# A minibinder on the surface of 5-formyltetrahydrofolate cyclo-ligase

The surface this binder covers is formed by helical segments, part of a strand and several loops, including the C-terminal tail. It belongs to a bacterial 5-formyltetrahydrofolate cyclo-ligase.

Target sequence: MKSDPVRDEMIRQRAALTDDHVQRASEKTMARVMELDEFQAAGKVAAYVGIRGEINPWPALLERDPYVALPVIQPGGYLEFVMSDGALQPGPFGTRQPASGERVPPERLDVVLVPLVAADHRGNRMGHGAGYYDRTFAFRLSQPTPPVLIGIAHSFQVVPLLEARVWDVPLDILVTEKGILRPEPSIGED

Starting binder, 64 residues: SDKEEIKERKEKARKEIEKKGIKSPKNIAKVFFKYFIDNPGLIPQHWDRVIKELKDLIKEVLSQ

Modelled complex:
């Protein structure tokens, strides 16, 4: 998929937000995430460092013990996760990634906070088009949690319906500054 | 080789799919990926081939 009007519109809206808006939305969103039973029970949590107007979970997680794992892009377009020791370095596409730390296999994570461009009420999501999270977590299509996949986004990024391929990995929970959504299973998932 | 391992896992999934009479593409995919659980890293490392084999499996089952 080379171009998508929904993706382009969401990226435009997100880029127009002020830093203060993003910070306040991020604080509200993460307060909701931290109240989830799934998050409170989690030992190994993967997150990301928000960029370009994304909801940014990183500031809320700085005092967590143990620290969260952060994604490192691999050749072949998938992710590995590194338990952060607190130090960050520049990564691809303007991202921040861990400077060092122990690698955690995706199947050993308890919770993953997932960035997205758009999501729907069924847990479908749209990313920037590279497919990193779908490739990395495809095993979840046949395995119940863990990890619990928690999408975090601004409320305006929630759309009525997204198309999904049979190998796309749905979110288990979606959290915005306005609330928590627990998607119903998609068609054929029963 | 990894190519042969992916095909072997596909054939195990095909046998279960045929035995259970599964015809839903979503459920075919669930069974397919079940046979990768003991080595889930194989999926992202060989994504294009894995997805090609899944697409072929879905077509083969639905054309049966």
């Amino acid at each position: 998929m080379k171009s998508d009007p929904v993706r382009d519109e969401m990226i435009r809206q997100r880029a127009a937000l002020t830093d203060d808006h993003v910070q306040r939305a991020s604080e509200k969103t993460m307060a909701r995430v931290m109240e989830l039973d799934e998050f409170q029970a989690a030992g190994k949590v993967a997150a990301y460092v928000g960029i370009r107007g994304e909801i940014n979970p990183w500031p809320a997680l700085l005092e967590r013990d143990p620290y969260v794992a952060l994604p490192v892009i691999q050749p072949g377009g998938y992710l590995e996760f590194v338990m952060s020791d607190g130090a960050l370095q520049p990564g691809p596409f303007g991202t921040r990634q861990p400077a060092s730390g122990e690698r955690v296999p995706p199947e050993r994570l308890d919770v993953v906070l997932v960035p997205l461009v758009a999501a729907d009420h069924r847990g479908n999501r749209m990313g920037h088009g590279a497919g990193y999270y779908d490739r990395t977590f495809a095993f979840r299509l046949s395995q119940p949690t863990p990890p619990v996949l928690i999408g975090i986004a601004h409320s305006f990024q929630v759309v009525p319906l997204l198309e999904a391929r049979v190998w796309d990995v749905p979110l288990d929970i979606l959290v915005t500054e306005k609330g928590i959504l627990r998607p119903e299973p998609s068609i054929g998932e029963d | 080789s990894d190519k042969e391992e992916i095909k072997e896992r596909k054939e195990k999934a095909r046998k279960e799919i045929e035995k259970k009479g599964i015809k839903s593409p979503k459920n075919i995919a669930k069974v397919f990926f079940k046979y990768f659980i003991d080595n889930p890293g194989l999926i992202p490392q060989h994504w294009d081939r894995v997805i090609k084999e899944l697409k072929d499996l879905i077509k083969e089952v639905l054309s049966q």

Every effect described here rests on a model's assessment of the interface, so structures and outcomes alike are computed, not measured. Each mutant is made from, and compared with, the best design so far, called the incumbent. Mutations are always in the binder, and residues numbered above 64 are the target's.

## Binder helix 3 and the surface around target Tyr78

Problem: Binder Pro44 rests against target Tyr78 and Arg135, and Trp47 against Arg135 and Trp167. Would Pro44 to Arg with Trp47 to Tyr hurt how the binder sticks?

Solution: No, it is predicted to help greatly, and this mutant becomes the incumbent. Arg44 lies against Tyr78, Pro106 and Thr136 and forms a salt bridge with Glu107. Tyr47 keeps only Arg135, which now pairs with binder Asp48, while Phe33 and Ile43 leave Ala138. The two new charge pairs probably help, though neither mutation is tested alone.

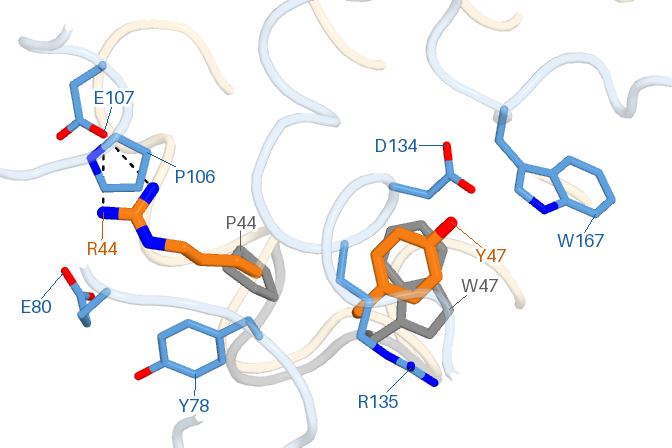
Pro44 to Arg and Trp47 to Tyr, with old side chains gray, new ones orange, and target residues including Tyr78, Glu107, Arg135 and Trp167 blue. Here and below, any dashes link polar atoms that lie close in one sampled model; the text follows the consensus of the predictions, so the two can differ.

Problem: Asn27 grazes target Asp190, and Arg44 pairs with Glu107. Is Asn27 to Met with Arg44 to Lys an upgrade over the incumbent?

Solution: No, it is a large predicted downgrade. Met27 meets Gly188, but Lys44 keeps only Tyr78, and neighbouring residues lose contact with Phe139 and Tyr78. Positive charge alone may be insufficient, since lysine lacks arginine's reach and broad hydrogen-bonding tip.

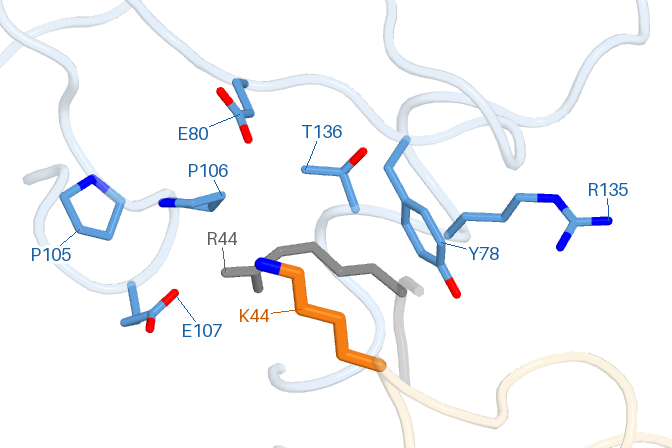
Arg44 to Lys beside target Tyr78, Pro106, Glu107 and Thr136.

Problem: Arg44 and Gln45 both touch target Tyr78, and the arginine also reaches Pro106, Glu107 and Thr136. Does Arg44 to Met with Gln45 to Phe weaken the interaction?

Solution: Yes, the modelled interaction weakens sharply. Both new residues touch Tyr78, and Met44 retains Thr136. Losing Pro106 and the Glu107 salt bridge is the likely cost.

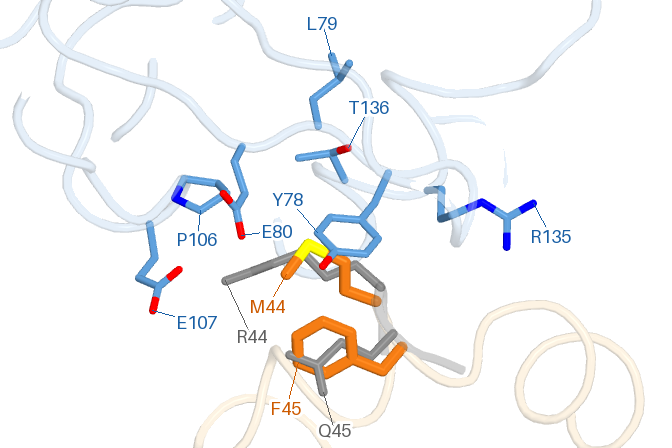
Arg44 to Met and Gln45 to Phe near target Tyr78, Pro106 and Glu107.

## Binder helix 4 and target Arg135

Problem: Ile37, in a loop, touches target Gln143, and Tyr47 lies against Arg135. Is Ile37 to Val with Tyr47 to Leu harmful or helpful to the complex?

Solution: Very harmful, by prediction. Both residues keep their partners, although Gln45 loses Tyr78. The contacts explain little, but an aromatic ring may suit arginine's flat, charged group better than leucine does.

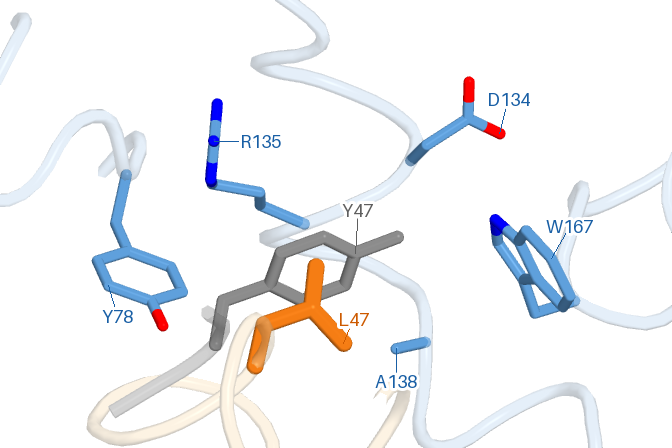
Tyr47 to Leu near target Tyr78, Arg135, Ala138 and Trp167.

Problem: Leu54 sits against target Trp167, and Tyr47 against Arg135. Hypothetically, would Tyr47 to Leu with Leu54 to Phe make binding worse or better?

Solution: Much worse, according to the model, which cannot place the binder reliably. Leu47, shared with the previous mutant, is a suspect, but Phe54 may contribute.

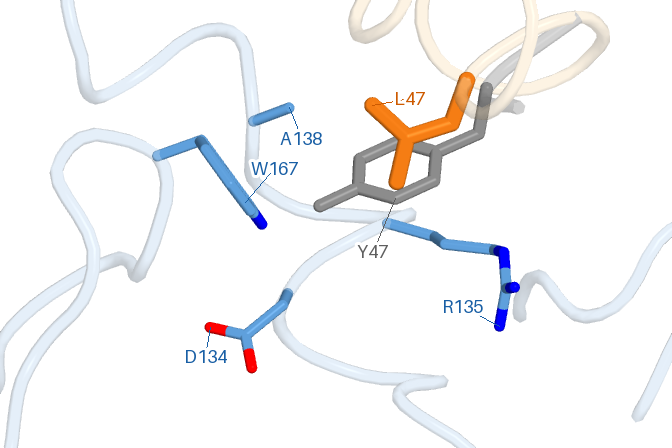
Tyr47 to Leu with target Asp134, Arg135, Ala138 and Trp167.

## The binder's loops and adjoining helices

Problem: Gln45 leans on target Tyr78. Would the Gln45 to Lys mutant hurt the binder's grip?

Solution: No, binding is expected to hold steady, and the incumbent stays. Lys45 also meets Tyr78, suggesting that another long side chain can serve despite the added charge.

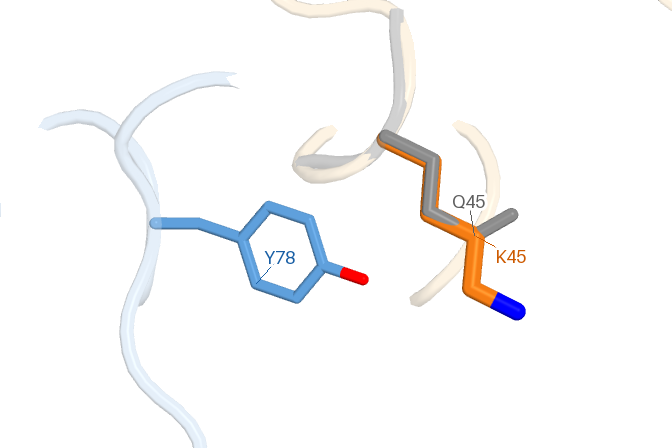
Gln45 to Lys beside target Tyr78.

Problem: Ser24 brushes Glu189 and Asp190 in the target's tail. Would Ser24 to Asn hurt how the binder sticks?

Solution: No real effect is predicted, so Ser24 stays. Asn24 only skims Gly188, apparently trading one marginal contact for another.

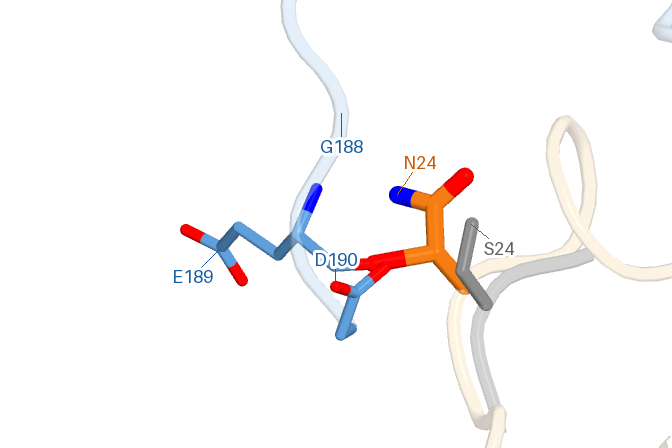
Ser24 to Asn near target Gly188, Glu189 and Asp190.

Problem: Tyr35 has no consistent target partner, while Ile37 touches Gln143. Is Tyr35 to Gln with Ile37 to Gly an upgrade over the incumbent?

Solution: Yes, it is a predicted upgrade, and both mutations are carried forward. Neither new residue holds a target contact, so the contacts do not explain the gain. Glycine might let the loop turn more easily, but its effect cannot be separated from that of Gln35.

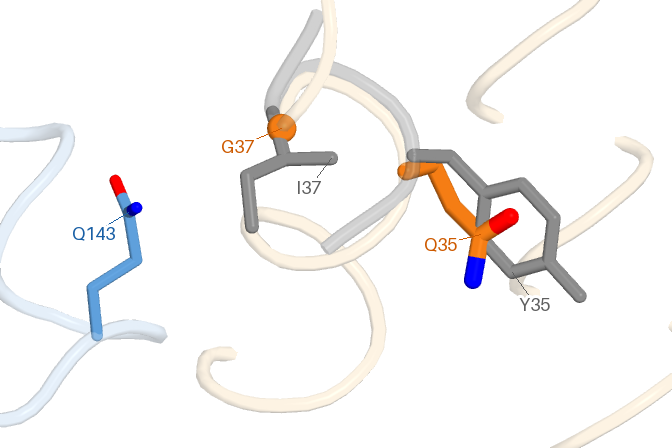
Ile37 to Gly and Tyr35 to Gln, with target Gln143.

## The span from target Glu107 to Val166 and Trp167

Problem: Ala29 sits against target Val166, and Tyr47 against Arg135. Does Ala29 to Trp with Tyr47 to Gln weaken the interaction?

Solution: Yes, predicted binding falls steeply, and no dependable arrangement of the complex emerges. Tryptophan may be too bulky here, the ring at 47 may be missed, or both.

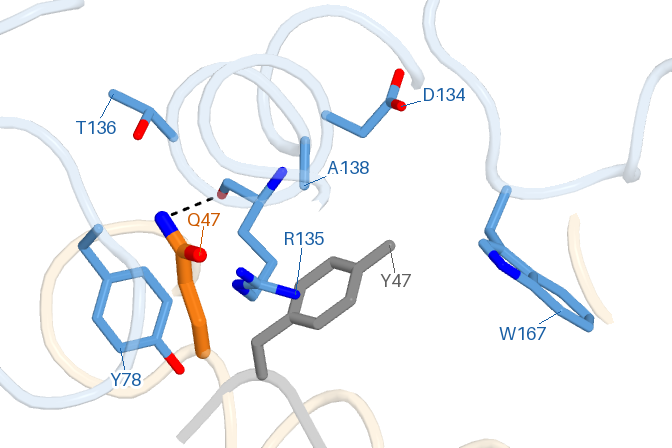
Tyr47 to Gln among target Asp134, Arg135, Ala138 and Trp167.

Problem: Pro25 just reaches target Val166, while Arg44 contacts Tyr78, Pro106, Glu107 and Thr136. Is Pro25 to Tyr with Arg44 to Leu harmful or helpful?

Solution: Strongly harmful in the model. Tyr25 still only grazes Val166, and Leu44 keeps just Thr136. Ile43 and Tyr47 gain Ala138, but Pro40 leaves Glu107, Gln45 leaves Tyr78, and Phe33 trades its hydrogen bond to Ser142 for simple contact. Leucine's inability to pair with Glu107 is a plausible cause.

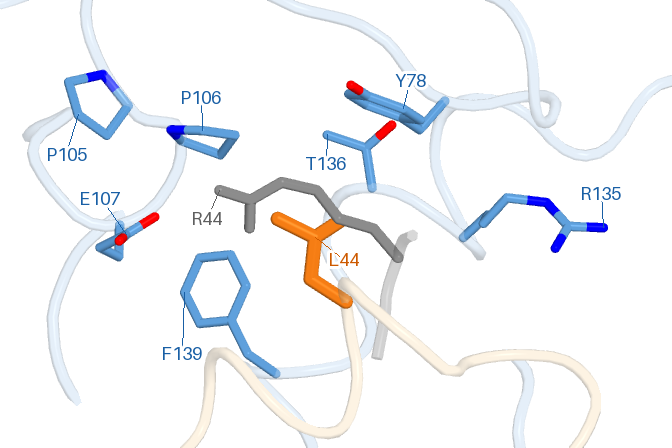
Arg44 to Leu near target Tyr78, Glu107, Thr136 and Phe139.

Problem: Phe33 lies against target Leu141 and Trp167 and makes a backbone hydrogen bond to Ser142, while Pro25 skims Val166. Would Pro25 to His with Phe33 to Ser make binding worse or better?

Solution: Far worse, as computed. His25 gains a backbone hydrogen bond to Asp190, and Tyr47 reaches Ala138. Ser33 touches Leu141 and Ser142 but loses Trp167 and the hydrogen bond. A small polar residue probably covers this hydrophobic patch poorly.

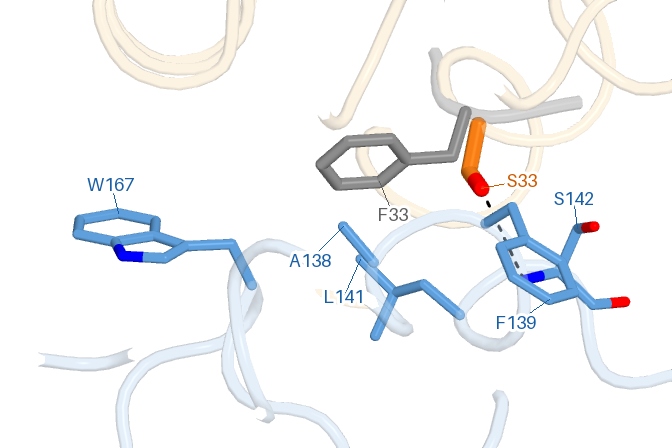
Phe33 to Ser facing target Leu141, Ser142 and Trp167.

Problem: Arg44 pairs with target Glu107, and Tyr47 rests on Arg135. Would Arg44 to Ile with Tyr47 to Asp hurt the binder's grip?

Solution: Yes, it is expected to weaken binding severely, and the binder's placement becomes uncertain. Removing both the salt bridge and the aromatic ring is the likely reason, even though aspartate could in principle attract Arg135.

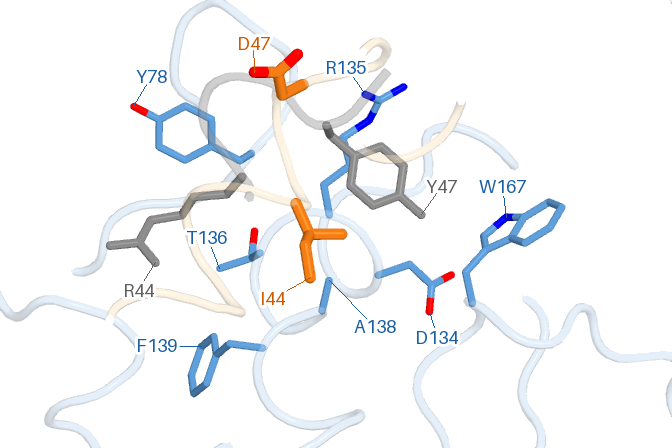
Arg44 to Ile and Tyr47 to Asp, laid onto the incumbent's pose, near target Tyr78, Arg135 and Thr136.

Problem: Glu53, in helix 4, makes no lasting contact with the target. Would Glu53 to Ala hurt how the binder sticks?

Solution: No, the prediction is about the same, and the incumbent stays. Ala53 also lacks a target partner, and alanine generally fits well in a helix.

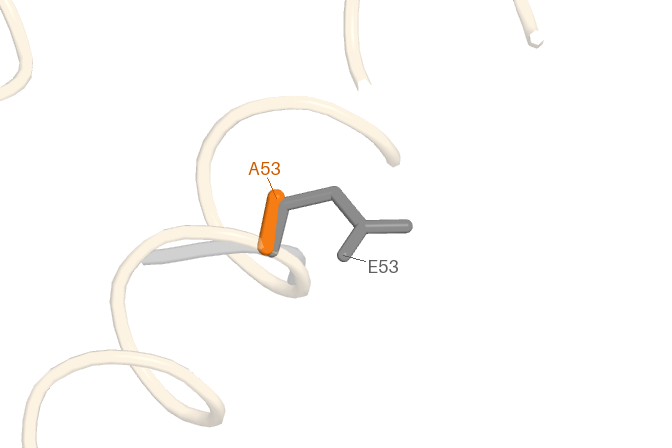
Glu53 to Ala, with no target residue close enough to be drawn.

Problem: Lys34 lightly touches target Ser142, and Arg44 spans Tyr78, Pro106, Glu107 and Thr136. Is Lys34 to Leu with Arg44 to Met an upgrade?

Solution: No, it is a steep computed downgrade. Leu34 stays marginal and Met44 holds only Tyr78. Tyr47 gains Ala138, but Pro40 loses Glu107, Ile43 loses Phe139, and Phe33 loses its hydrogen bond. This again suggests that Arg44 helps seat helix 3.

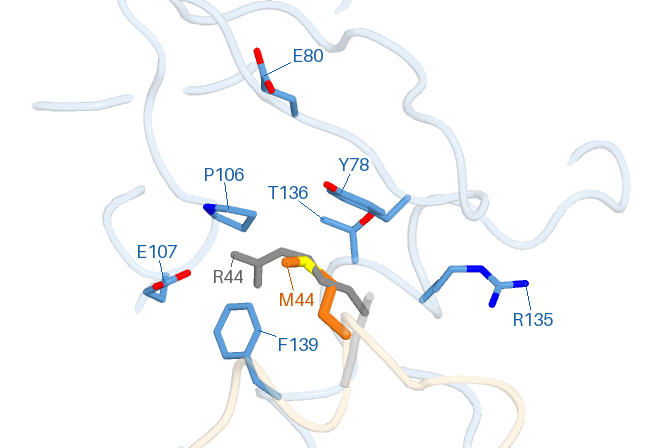
Arg44 to Met beside target Tyr78, Pro106, Glu107 and Thr136.

Problem: Ala29, in helix 2, touches only target Val166. Does Ala29 to Leu weaken the interaction?

Solution: No, the modelled interaction tightens, and this mutant becomes the incumbent. Leu29 reaches Leu141, Val166 and Trp167. Phe33 and Tyr47 gain Ala138, while Phe33 gives up Trp167 and its hydrogen bond to Ser142. The gain belongs to this one mutation, probably because leucine fills hydrophobic space that alanine leaves open.

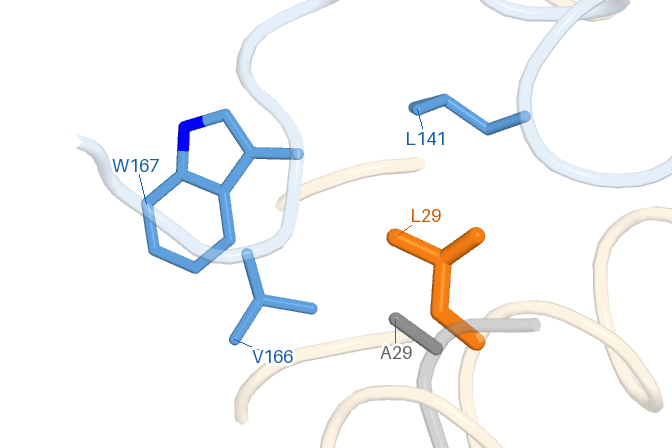
Ala29 to Leu facing target Leu141, Val166 and Trp167.

Problem: Gln45 still lies against target Tyr78. Is Gln45 to Ala harmful or helpful to the complex?

Solution: Harmful, by prediction, so Gln45 stays. Ala45 scarcely reaches Tyr78, and Phe33 loses Ala138. Since lysine is tolerated here, side-chain length seems to matter more than the amide.

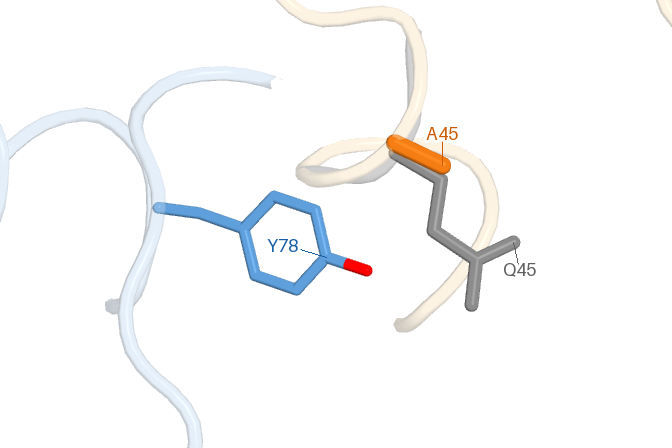
Gln45 to Ala beside target Tyr78.

## The whole interface

The best design carries Ala29 to Leu, Tyr35 to Gln, Ile37 to Gly, Pro44 to Arg and Trp47 to Tyr. It is predicted to bind far better than the starting binder, and its interface is modelled with confidence.

Final sequence: SDKEEIKERKEKARKEIEKKGIKSPKNILKVFFKQFGDNPGLIRQHYDRVIKELKDLIKEVLSQ

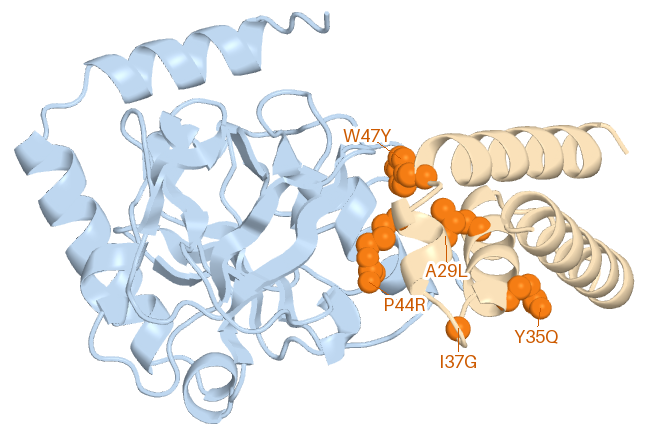
The final complex, with the target pale blue, the binder pale orange, and side chains that differ from the start as orange spheres.

On the charged part of this site, the predictions favor arginine at binder position 44, pairing with target Glu107 while lying against Tyr78, Pro106 and Thr136. They also favor tyrosine at 47 against Arg135, with Asp48 supplying a second salt bridge. Position 45 does well with glutamine or lysine, both long enough to reach Tyr78.

On the hydrophobic part, they favor leucine at 29 and phenylalanine at 33, which together cover target Ala138, Leu141, Val166 and Trp167. Binder Pro40 and Ile43 meet Phe139, and Ile51, Leu54 and Lys55 gather around Trp167, though none of these is tested alone. Gln35 and Gly37 are favored as a pair, while positions 24 and 53 tolerate the mutations tried.

The predictions argue against shortening position 45 to alanine. They also argue against replacing Arg44, even with lysine, and against removing the rings at 33 and 47, although that evidence comes entirely from double mutants.